# Side-chain swaps in a minibinder against an Elsinoe AA1-like protein

The starting design is a 65-residue helical minibinder, rich in arginine at both ends, that has no confidently modelled position on its target. That target is an AA1-like domain-containing protein from Elsinoe, and the sequence used may cover just one domain.

Target: MSWLLAICSLLATIQSCTAESTSMTSNPPDTSPSPTATLSAFTISNLTSFRPRARLTTKLRSRISFTFSDPTVPNGVDVATCELAWSSSADQYAYHVPDYTRCSNPFFGFRISNKTYNGPGTFRLNLQHAYQVNKSDSEWTTFFANLTLGPRRMRCSSTSKGTTCRQKTARLTAPITSSAP

Starting design: MSPRDRRRYDLARDYLAYLGKKLGLTPAEQRELVREGLREWKRNPSVLTLEDSAERFDARRRRRR

Modelled complex:
């Protein structure tokens, strides 16, 4: 009868071998997304982007604004307002902010991905949201997503002041692709 | 202080300021909340500590009315 107990122990040992994703820390972002990341997405709404006409760049700034929500957090959705204004006299290819811009809630952040800004309707957003999965933990995790904007997602119109682009649909979703501590 | 610790400190400070704005605190009350909340956060550096600090501060403020 002790042989049958040994078999049960062996099966329990086999069941303790799990396939775990360890891609959070060792490689560049997006090389190995976690299974949790594929089930969750950020939501973007009211995205508006403006670039003034060349003759008005000394009087008006370029700007971007949107509402950023993360419906995956356990305590419901807090809505952050994200915005940035910058001088249009800067070379559009020199627009580069290496760090994320904080939104109204500083756990939310965004940036325009390096060298992707090609006008107010064509650019790639990098998005981040940090929170504690377990609030009693002293650490929190930052989740990342990207959203590529172009003619399919943005509707643009021009006036004497410049070009304004707005998202076409009420919501845009940006799948979470990676995380870091 | 390490760069990571500075980023965490700055984020904690800014989150307390955000919570104060959301509660409708005056600039003076917001600065006081930030000071108290950071002191508590240093002892237990979690987001829950920041949120609890804001809730207690707001409760005290409401009682003074």

All structures and outcomes here come from computation, and none has been measured in an experiment. Each candidate is made from the best design so far and compared with it. Swaps are always in the binder.

## Y18M and P45Y

Y18M replaces an aromatic ring in helix 1 with a flexible chain, and P45Y puts a ring in the loop before helix 3. Neither old residue has a known contact. Does the pair strengthen predicted binding?

No, predicted binding gets weaker. The candidate also lacks a reliable placement, so contacts cannot explain the drop, and neither swap can be singled out. The starting design stays.

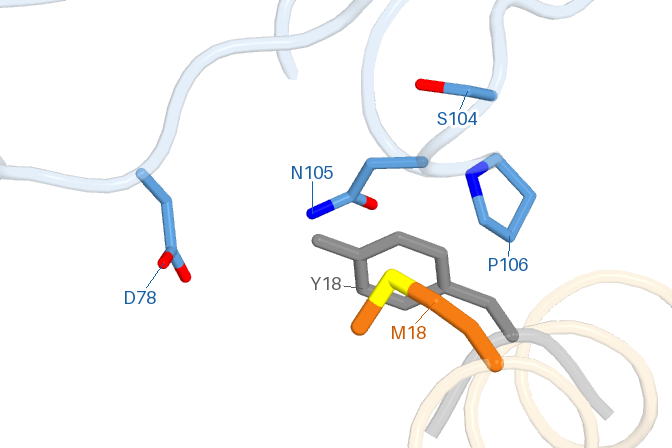
Y18M near target D78, S104, N105 and P106, with the old side chain gray, the new one orange and target residues blue. Dashes in these pictures mark polar contacts in a single prediction; only those that persist from model to model count as bonds in the text.

## D10Q

D10Q removes a negative charge from helix 1, where the binder's D10 has no established partner. True or false: this swap changes predicted binding very little.

True. The binder still finds no clear position, and the swap is dropped.

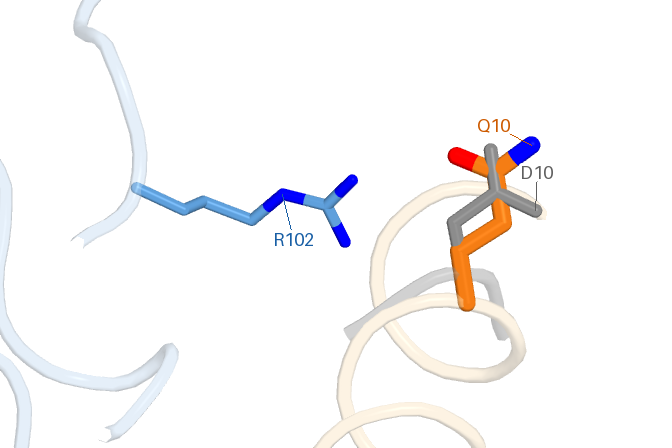
D10Q near target R102.

## R4K

R4K trades one positive side chain for another early in helix 1. The binder's R4 has no dependable contacts at this stage. Should the swap be avoided?

Not necessarily; it is predicted to be neutral. The charge is preserved and the placement remains uncertain. The design keeps R4.

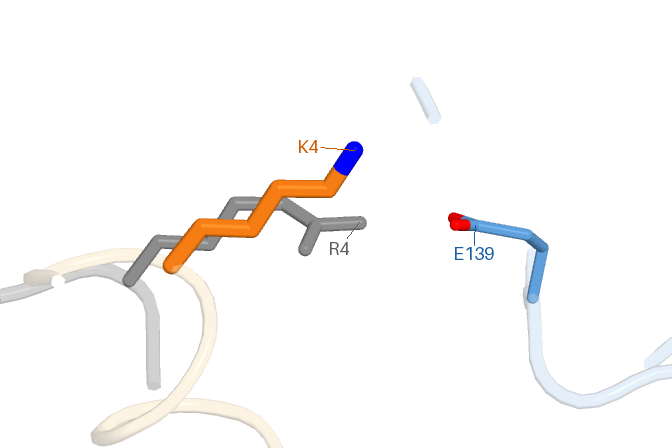
R4K near target E139.

## D10Q and S46Y

D10Q now comes with S46Y, which puts a large ring in the binder's loop. Neither old residue can be assigned a contact. Determine whether predicted binding rises.

No, it stays flat, and the binder remains unsettled. Since D10Q alone also does little, the tyrosine seems to add nothing here. Neither swap is kept.

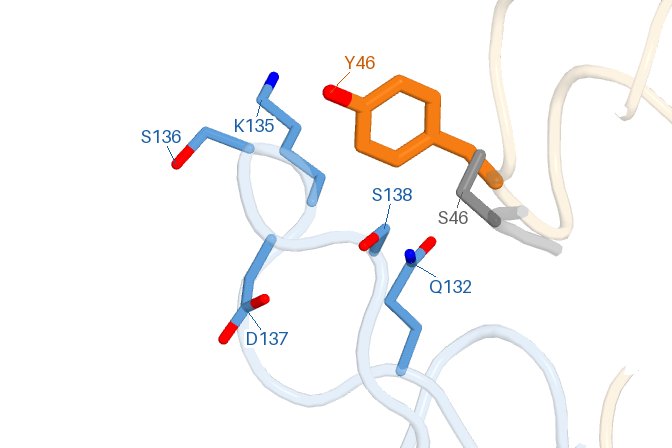
S46Y near target Q132 and K135 to S138.

## V47N

V47N turns a hydrophobic residue at the start of helix 3 into a polar one. The binder's V47 has no defined partner yet. Does this improve predicted binding, or is it a liability?

Neither; it is neutral in the prediction. N47 does rest against target Q132, hydrogen bonding to it through both backbone and side chain. Those bonds bring no clear overall gain, so V47 stays.

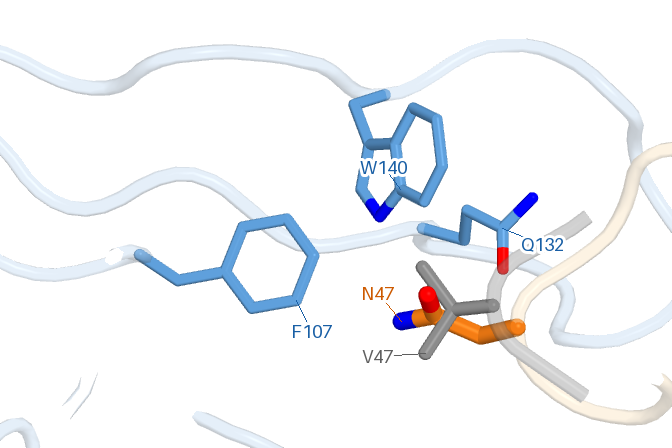
V47N near target F107, Q132 and W140.

## R8Y and D14L

R8Y and D14L replace two charged residues in helix 1, neither with a known contact, by an aromatic and an aliphatic one. Does the pair strengthen predicted binding?

Yes, it does, and the binder now has a defined position. Y8 lies against target W140 and hydrogen bonds to its backbone, while L14 packs against target R102 and P106. A tryptophan ring, a proline ring and an arginine's carbon chain all offer nonpolar surface, which probably suits the new residues better than the charged ones. The swaps share the credit, and this becomes the best design so far.

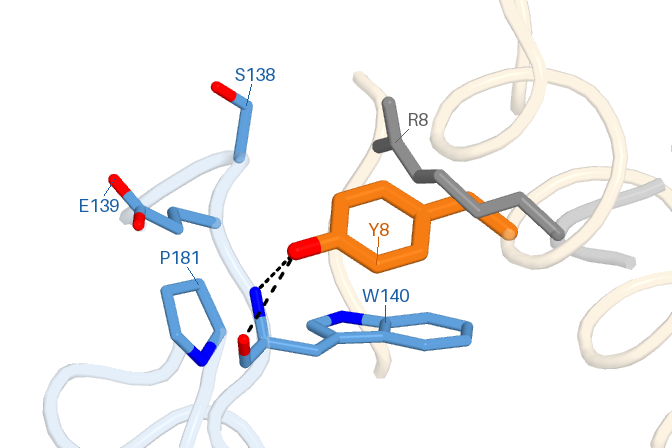
R8Y near target S138, E139, W140 and P181.

## A12G and Y18F

Both swaps lie in helix 1. A12G removes a methyl group that makes no consistent target contact. Y18F removes the hydroxyl from a tyrosine resting on target S104, N105 and P106. True or false: the pair changes predicted binding very little.

False; predicted binding deteriorates sharply, and the defined placement is lost. Glycine may loosen the helix, or the hydroxyl may matter beside this polar loop, but the candidate cannot separate those possibilities. Both swaps are discarded.

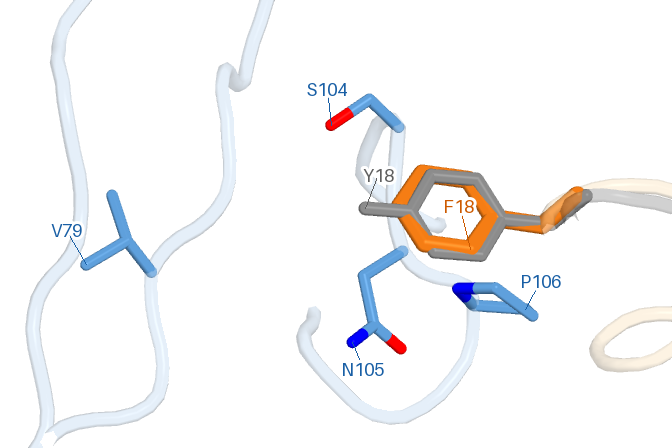
Y18F laid onto the earlier design's pose, near target V79, S104, N105 and P106.

## R7Y

R7Y replaces a helix 1 arginine that only grazes target P181, the last residue of that chain. Should this swap be avoided?

In this design, yes: predicted binding drops, and the binder can no longer be placed with confidence. So faint an original contact does not explain the loss. R7 stays.

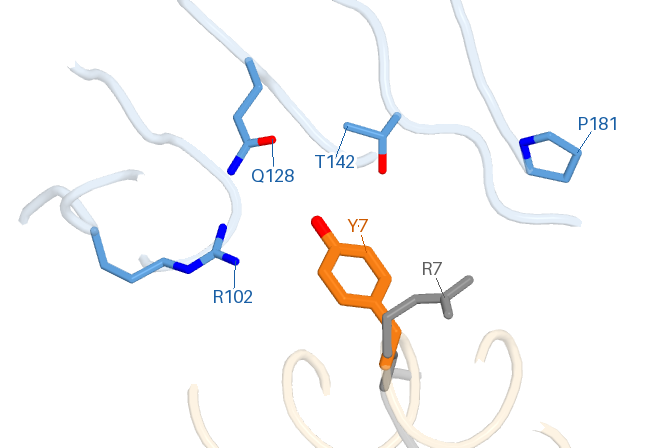
R7Y near target R102, Q128, T142 and P181.

## Y18G and S46T

Y18G removes the helix 1 side chain that covers target S104, N105 and P106. S46T adds a methyl group to a loop serine that touches target S136 and hydrogen bonds to the backbone of target K135. Determine whether predicted binding rises.

No, it falls steeply, and the placement becomes unreliable. Losing a packed ring and putting glycine in a helix is a plausible cause, though the pair says nothing about either swap alone. Neither is carried forward.

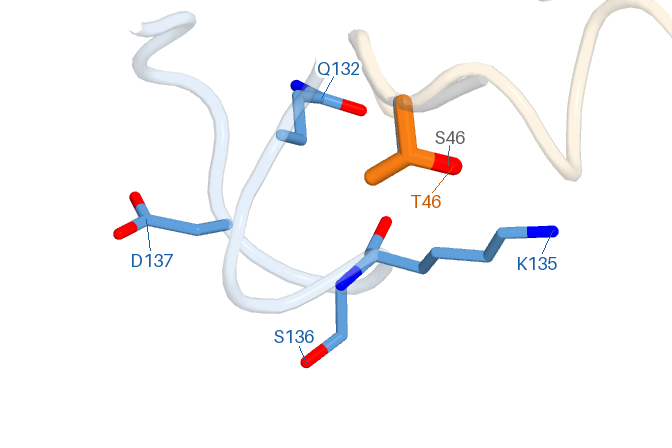
S46T laid onto the earlier design's pose, near target Q132, K135, S136 and D137.

## R43K

R43K shortens a positive side chain in helix 2 that has no lasting contact with the target. Does it improve predicted binding, or is it a liability?

Neither; the predicted effect is neutral. K43 stays clear of the target too, which likely explains the indifference. Elsewhere, binder R7 gains a hydrogen bond to the backbone of target P181 and binder W41 meets target W140, without a net benefit. R43 is retained.

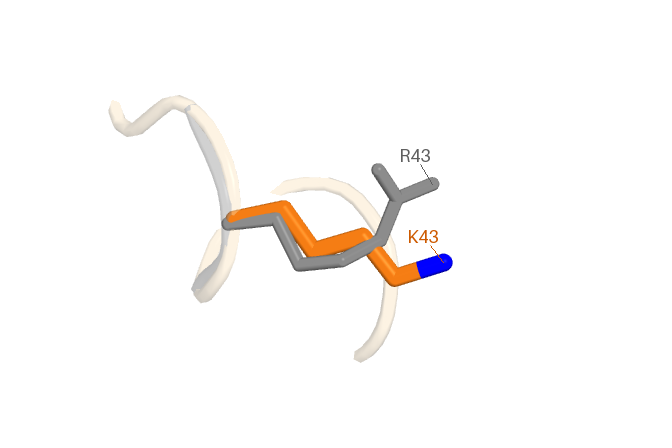
R43K with the old binder laid onto the new pose and no target residue close enough to draw.

## L50Y

L50Y enlarges a helix 3 leucine that just brushes target W140. Does it strengthen predicted binding?

No, predicted binding weakens, and the model loses confidence in where the binder sits. The ring may be too bulky for this spot, although no contacts are available to confirm that. L50 stays.

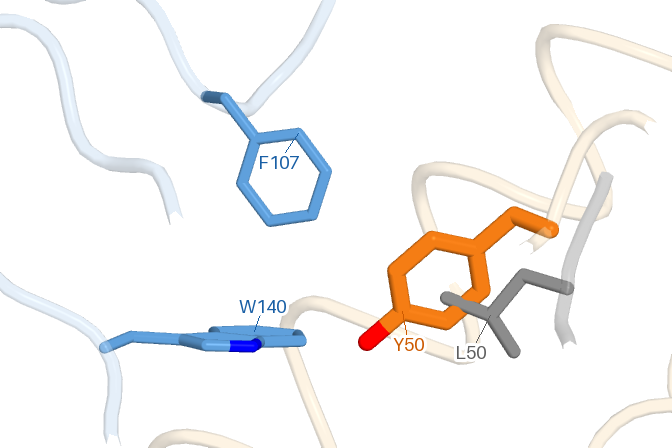
L50Y laid onto the earlier design's pose, near target F107 and W140.

## W41Y

W41Y puts a smaller ring with a hydroxyl into helix 2, where the binder's W41 makes no steady contact. True or false: predicted binding changes very little.

False; predicted binding improves. Y41 packs against target W140 and hydrogen bonds to it, suggesting that the hydroxyl reaches a partner the larger ring cannot.

Helix 1 contacts shift as well. Binder Y8 gives up its bond to the backbone of target W140, and binder R4 forms one while also settling against target P181. Binder R7 bonds to the P181 backbone. This candidate becomes the best design so far.

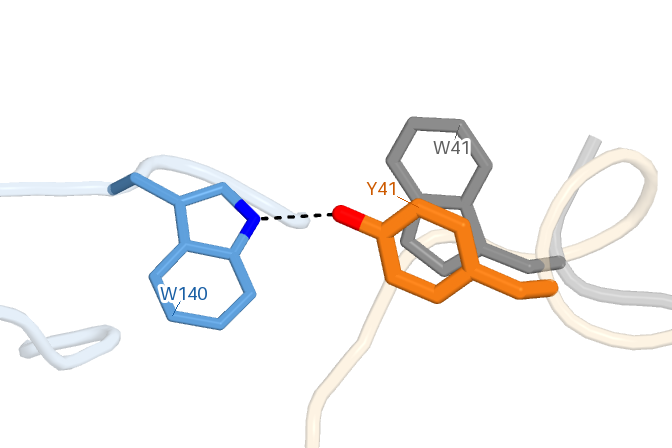
W41Y beside target W140.

## Y18S

Y18S keeps a hydroxyl but removes the helix 1 ring lying over target S104, N105 and P106. Should it be avoided?

Yes, predicted binding drops heavily, and the binder loses its defined position. This time position 18 changes alone. Serine is probably too short to cover the loop, and the earlier candidates with methionine, phenylalanine or glycine, though each has another swap, also fit a preference for the whole tyrosine. Y18 stays.

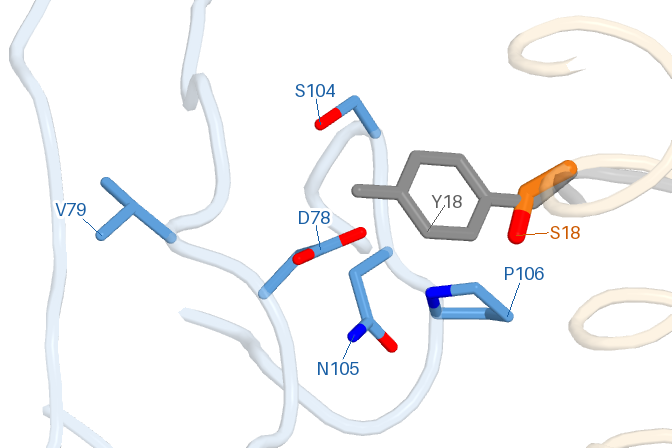
Y18S laid onto the earlier design's pose, near target D78, V79, S104, N105 and P106.

## L11Q

L11Q puts a polar amide in place of a helix 1 leucine that packs against target P106 and F107. Determine whether predicted binding rises.

No, it falls a long way, leaving no trustworthy placement. Proline and phenylalanine side chains offer an amide no hydrogen bonds, so burying glutamine against them is likely costly. The binder keeps L11.

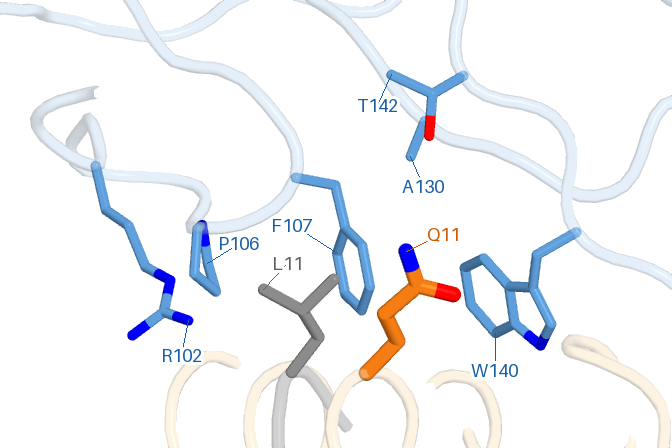
L11Q among target R102, P106, F107, A130, W140 and T142.

## S46T

S46T is now made alone, in the design carrying Y41, where the loop serine only lightly touches target Q132 and K135. Does it improve predicted binding, or is it a liability?

It improves predicted binding greatly. T46 packs along target S136, D137 and S138, and the neighboring binder V47 gains contact with target F107. The small, branched side chain probably fits this loop more closely than serine and may steady the start of helix 3. That points to Y18G as the likely problem in the earlier pair, although the background also differs. T46 joins the best design so far.

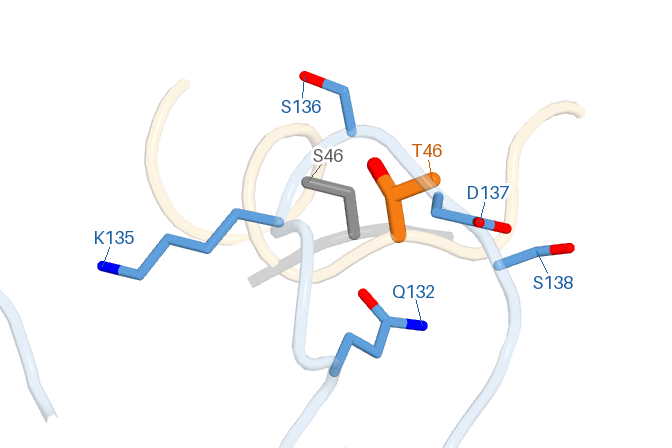
S46T near target Q132 and K135 to S138.

## L48A

L48A trims a helix 3 leucine that lies against target K135. Does it strengthen predicted binding?

No, predicted binding gets much weaker. A48 hardly reaches K135. Lysine has a long carbon chain beneath its charged tip, and leucine presumably covers it in a way a methyl group cannot. L48 stays.

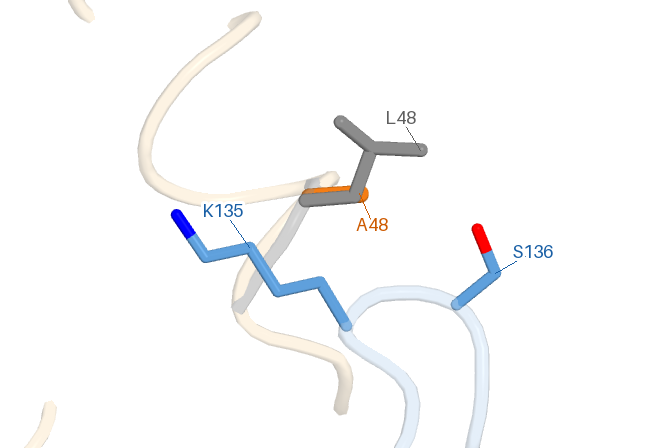
L48A near target K135 and S136.

## R7Y

R7Y is made in the design that now carries Y41 and T46. Here the helix 1 arginine hydrogen bonds to the backbone of target P181. True or false: the swap changes predicted binding very little.

False; predicted binding improves by a wide margin. Y7 hydrogen bonds to Q128 in a target strand, and binder L48 gains contact with target S136. Binder L11 loses its packing against target P106, and binder Y41 its packing against target W140.

The same swap is unfavorable earlier, so tyrosine is not simply better here. Perhaps Y41 and T46 hold the binder where the ring can reach Q128. This becomes the best design so far.

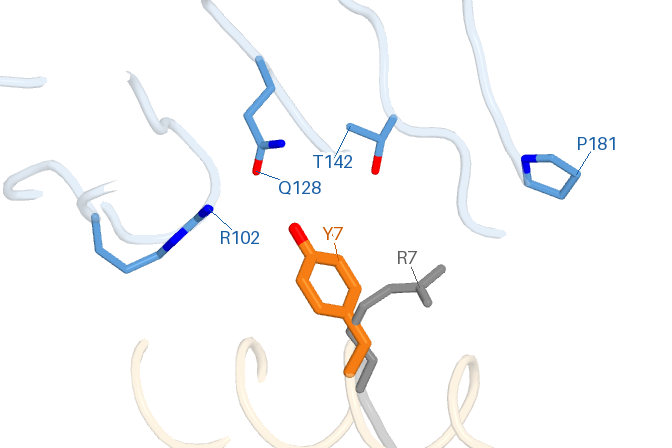
R7Y near target R102, Q128, T142 and P181.

## K22R

K22R keeps the positive charge of a late helix 1 residue that has no regular target contact. Should it be avoided?

Not necessarily; it is neutral in the prediction. R22 touches the target's own L11, far along the sequence from the main site, but this peripheral contact appears to add little. K22 stays.

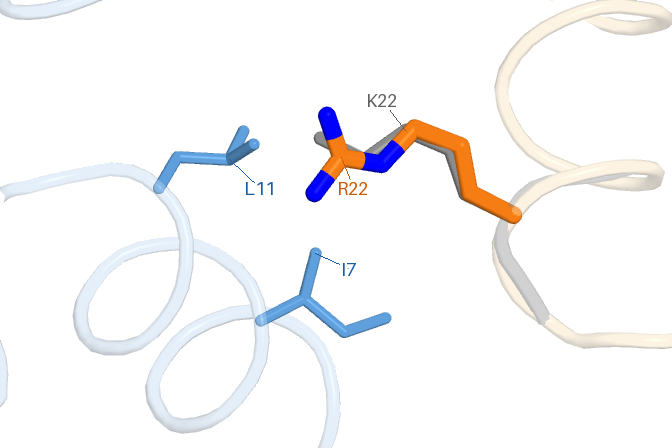
K22R with the old binder laid onto the new pose, near target I7 and L11.

## What the predictions favor on this target

The best design overall carries R7Y, R8Y, D14L, W41Y and S46T. It has a confidently modelled interface and is predicted to bind far better than the start.

Final design: MSPRDRYYYDLARLYLAYLGKKLGLTPAEQRELVREGLREYKRNPTVLTLEDSAERFDARRRRRR

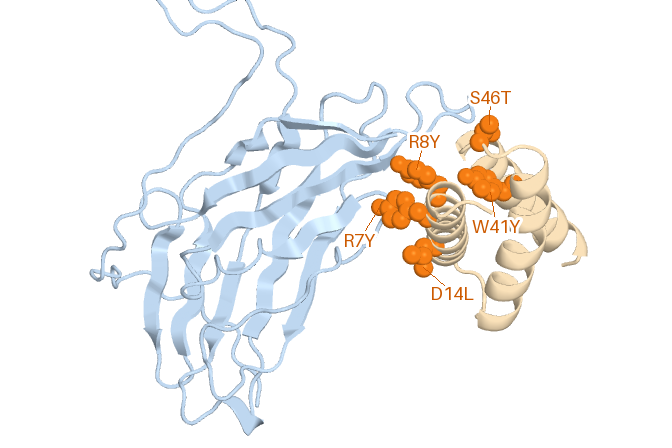
The final complex, with the target pale blue, the binder pale orange and side chains that differ from the start as orange spheres.

On helix 1, the predictions favor leucines and tyrosines facing the target's loop from R102 to F107. Binder L11 packs against R102 and F107, and L14 against R102 and P106. Binder Y15, never varied, covers N105 to F107, while Y18 covers S104 to P106.

Around target W140 and the nearby strands, they favor tyrosines that can hydrogen bond. Binder Y8 packs against W140 and P181 and bonds to T142, Y41 bonds to W140, and Y7 bonds to Q128, though its benefit appears only with Y41 and T46 present. Binder R4 adds bonds to the backbone of W140 and P181.

Along the target loop from Q132 to S138, they favor threonine at binder position 46 and leucine at 48. Binder P45 and V47 bond to Q132 through their backbones, V47 and L48 pair with the K135 backbone, and E51 forms a salt bridge with K135. V47 also packs against target F107 and W140.

The predictions argue against a polar amide at binder position 11, small side chains at 18 or 48, tyrosine at 50 and, less certainly, glycine in helix 1. Exchanging lysine and arginine at 22 or 43 offers no predicted gain.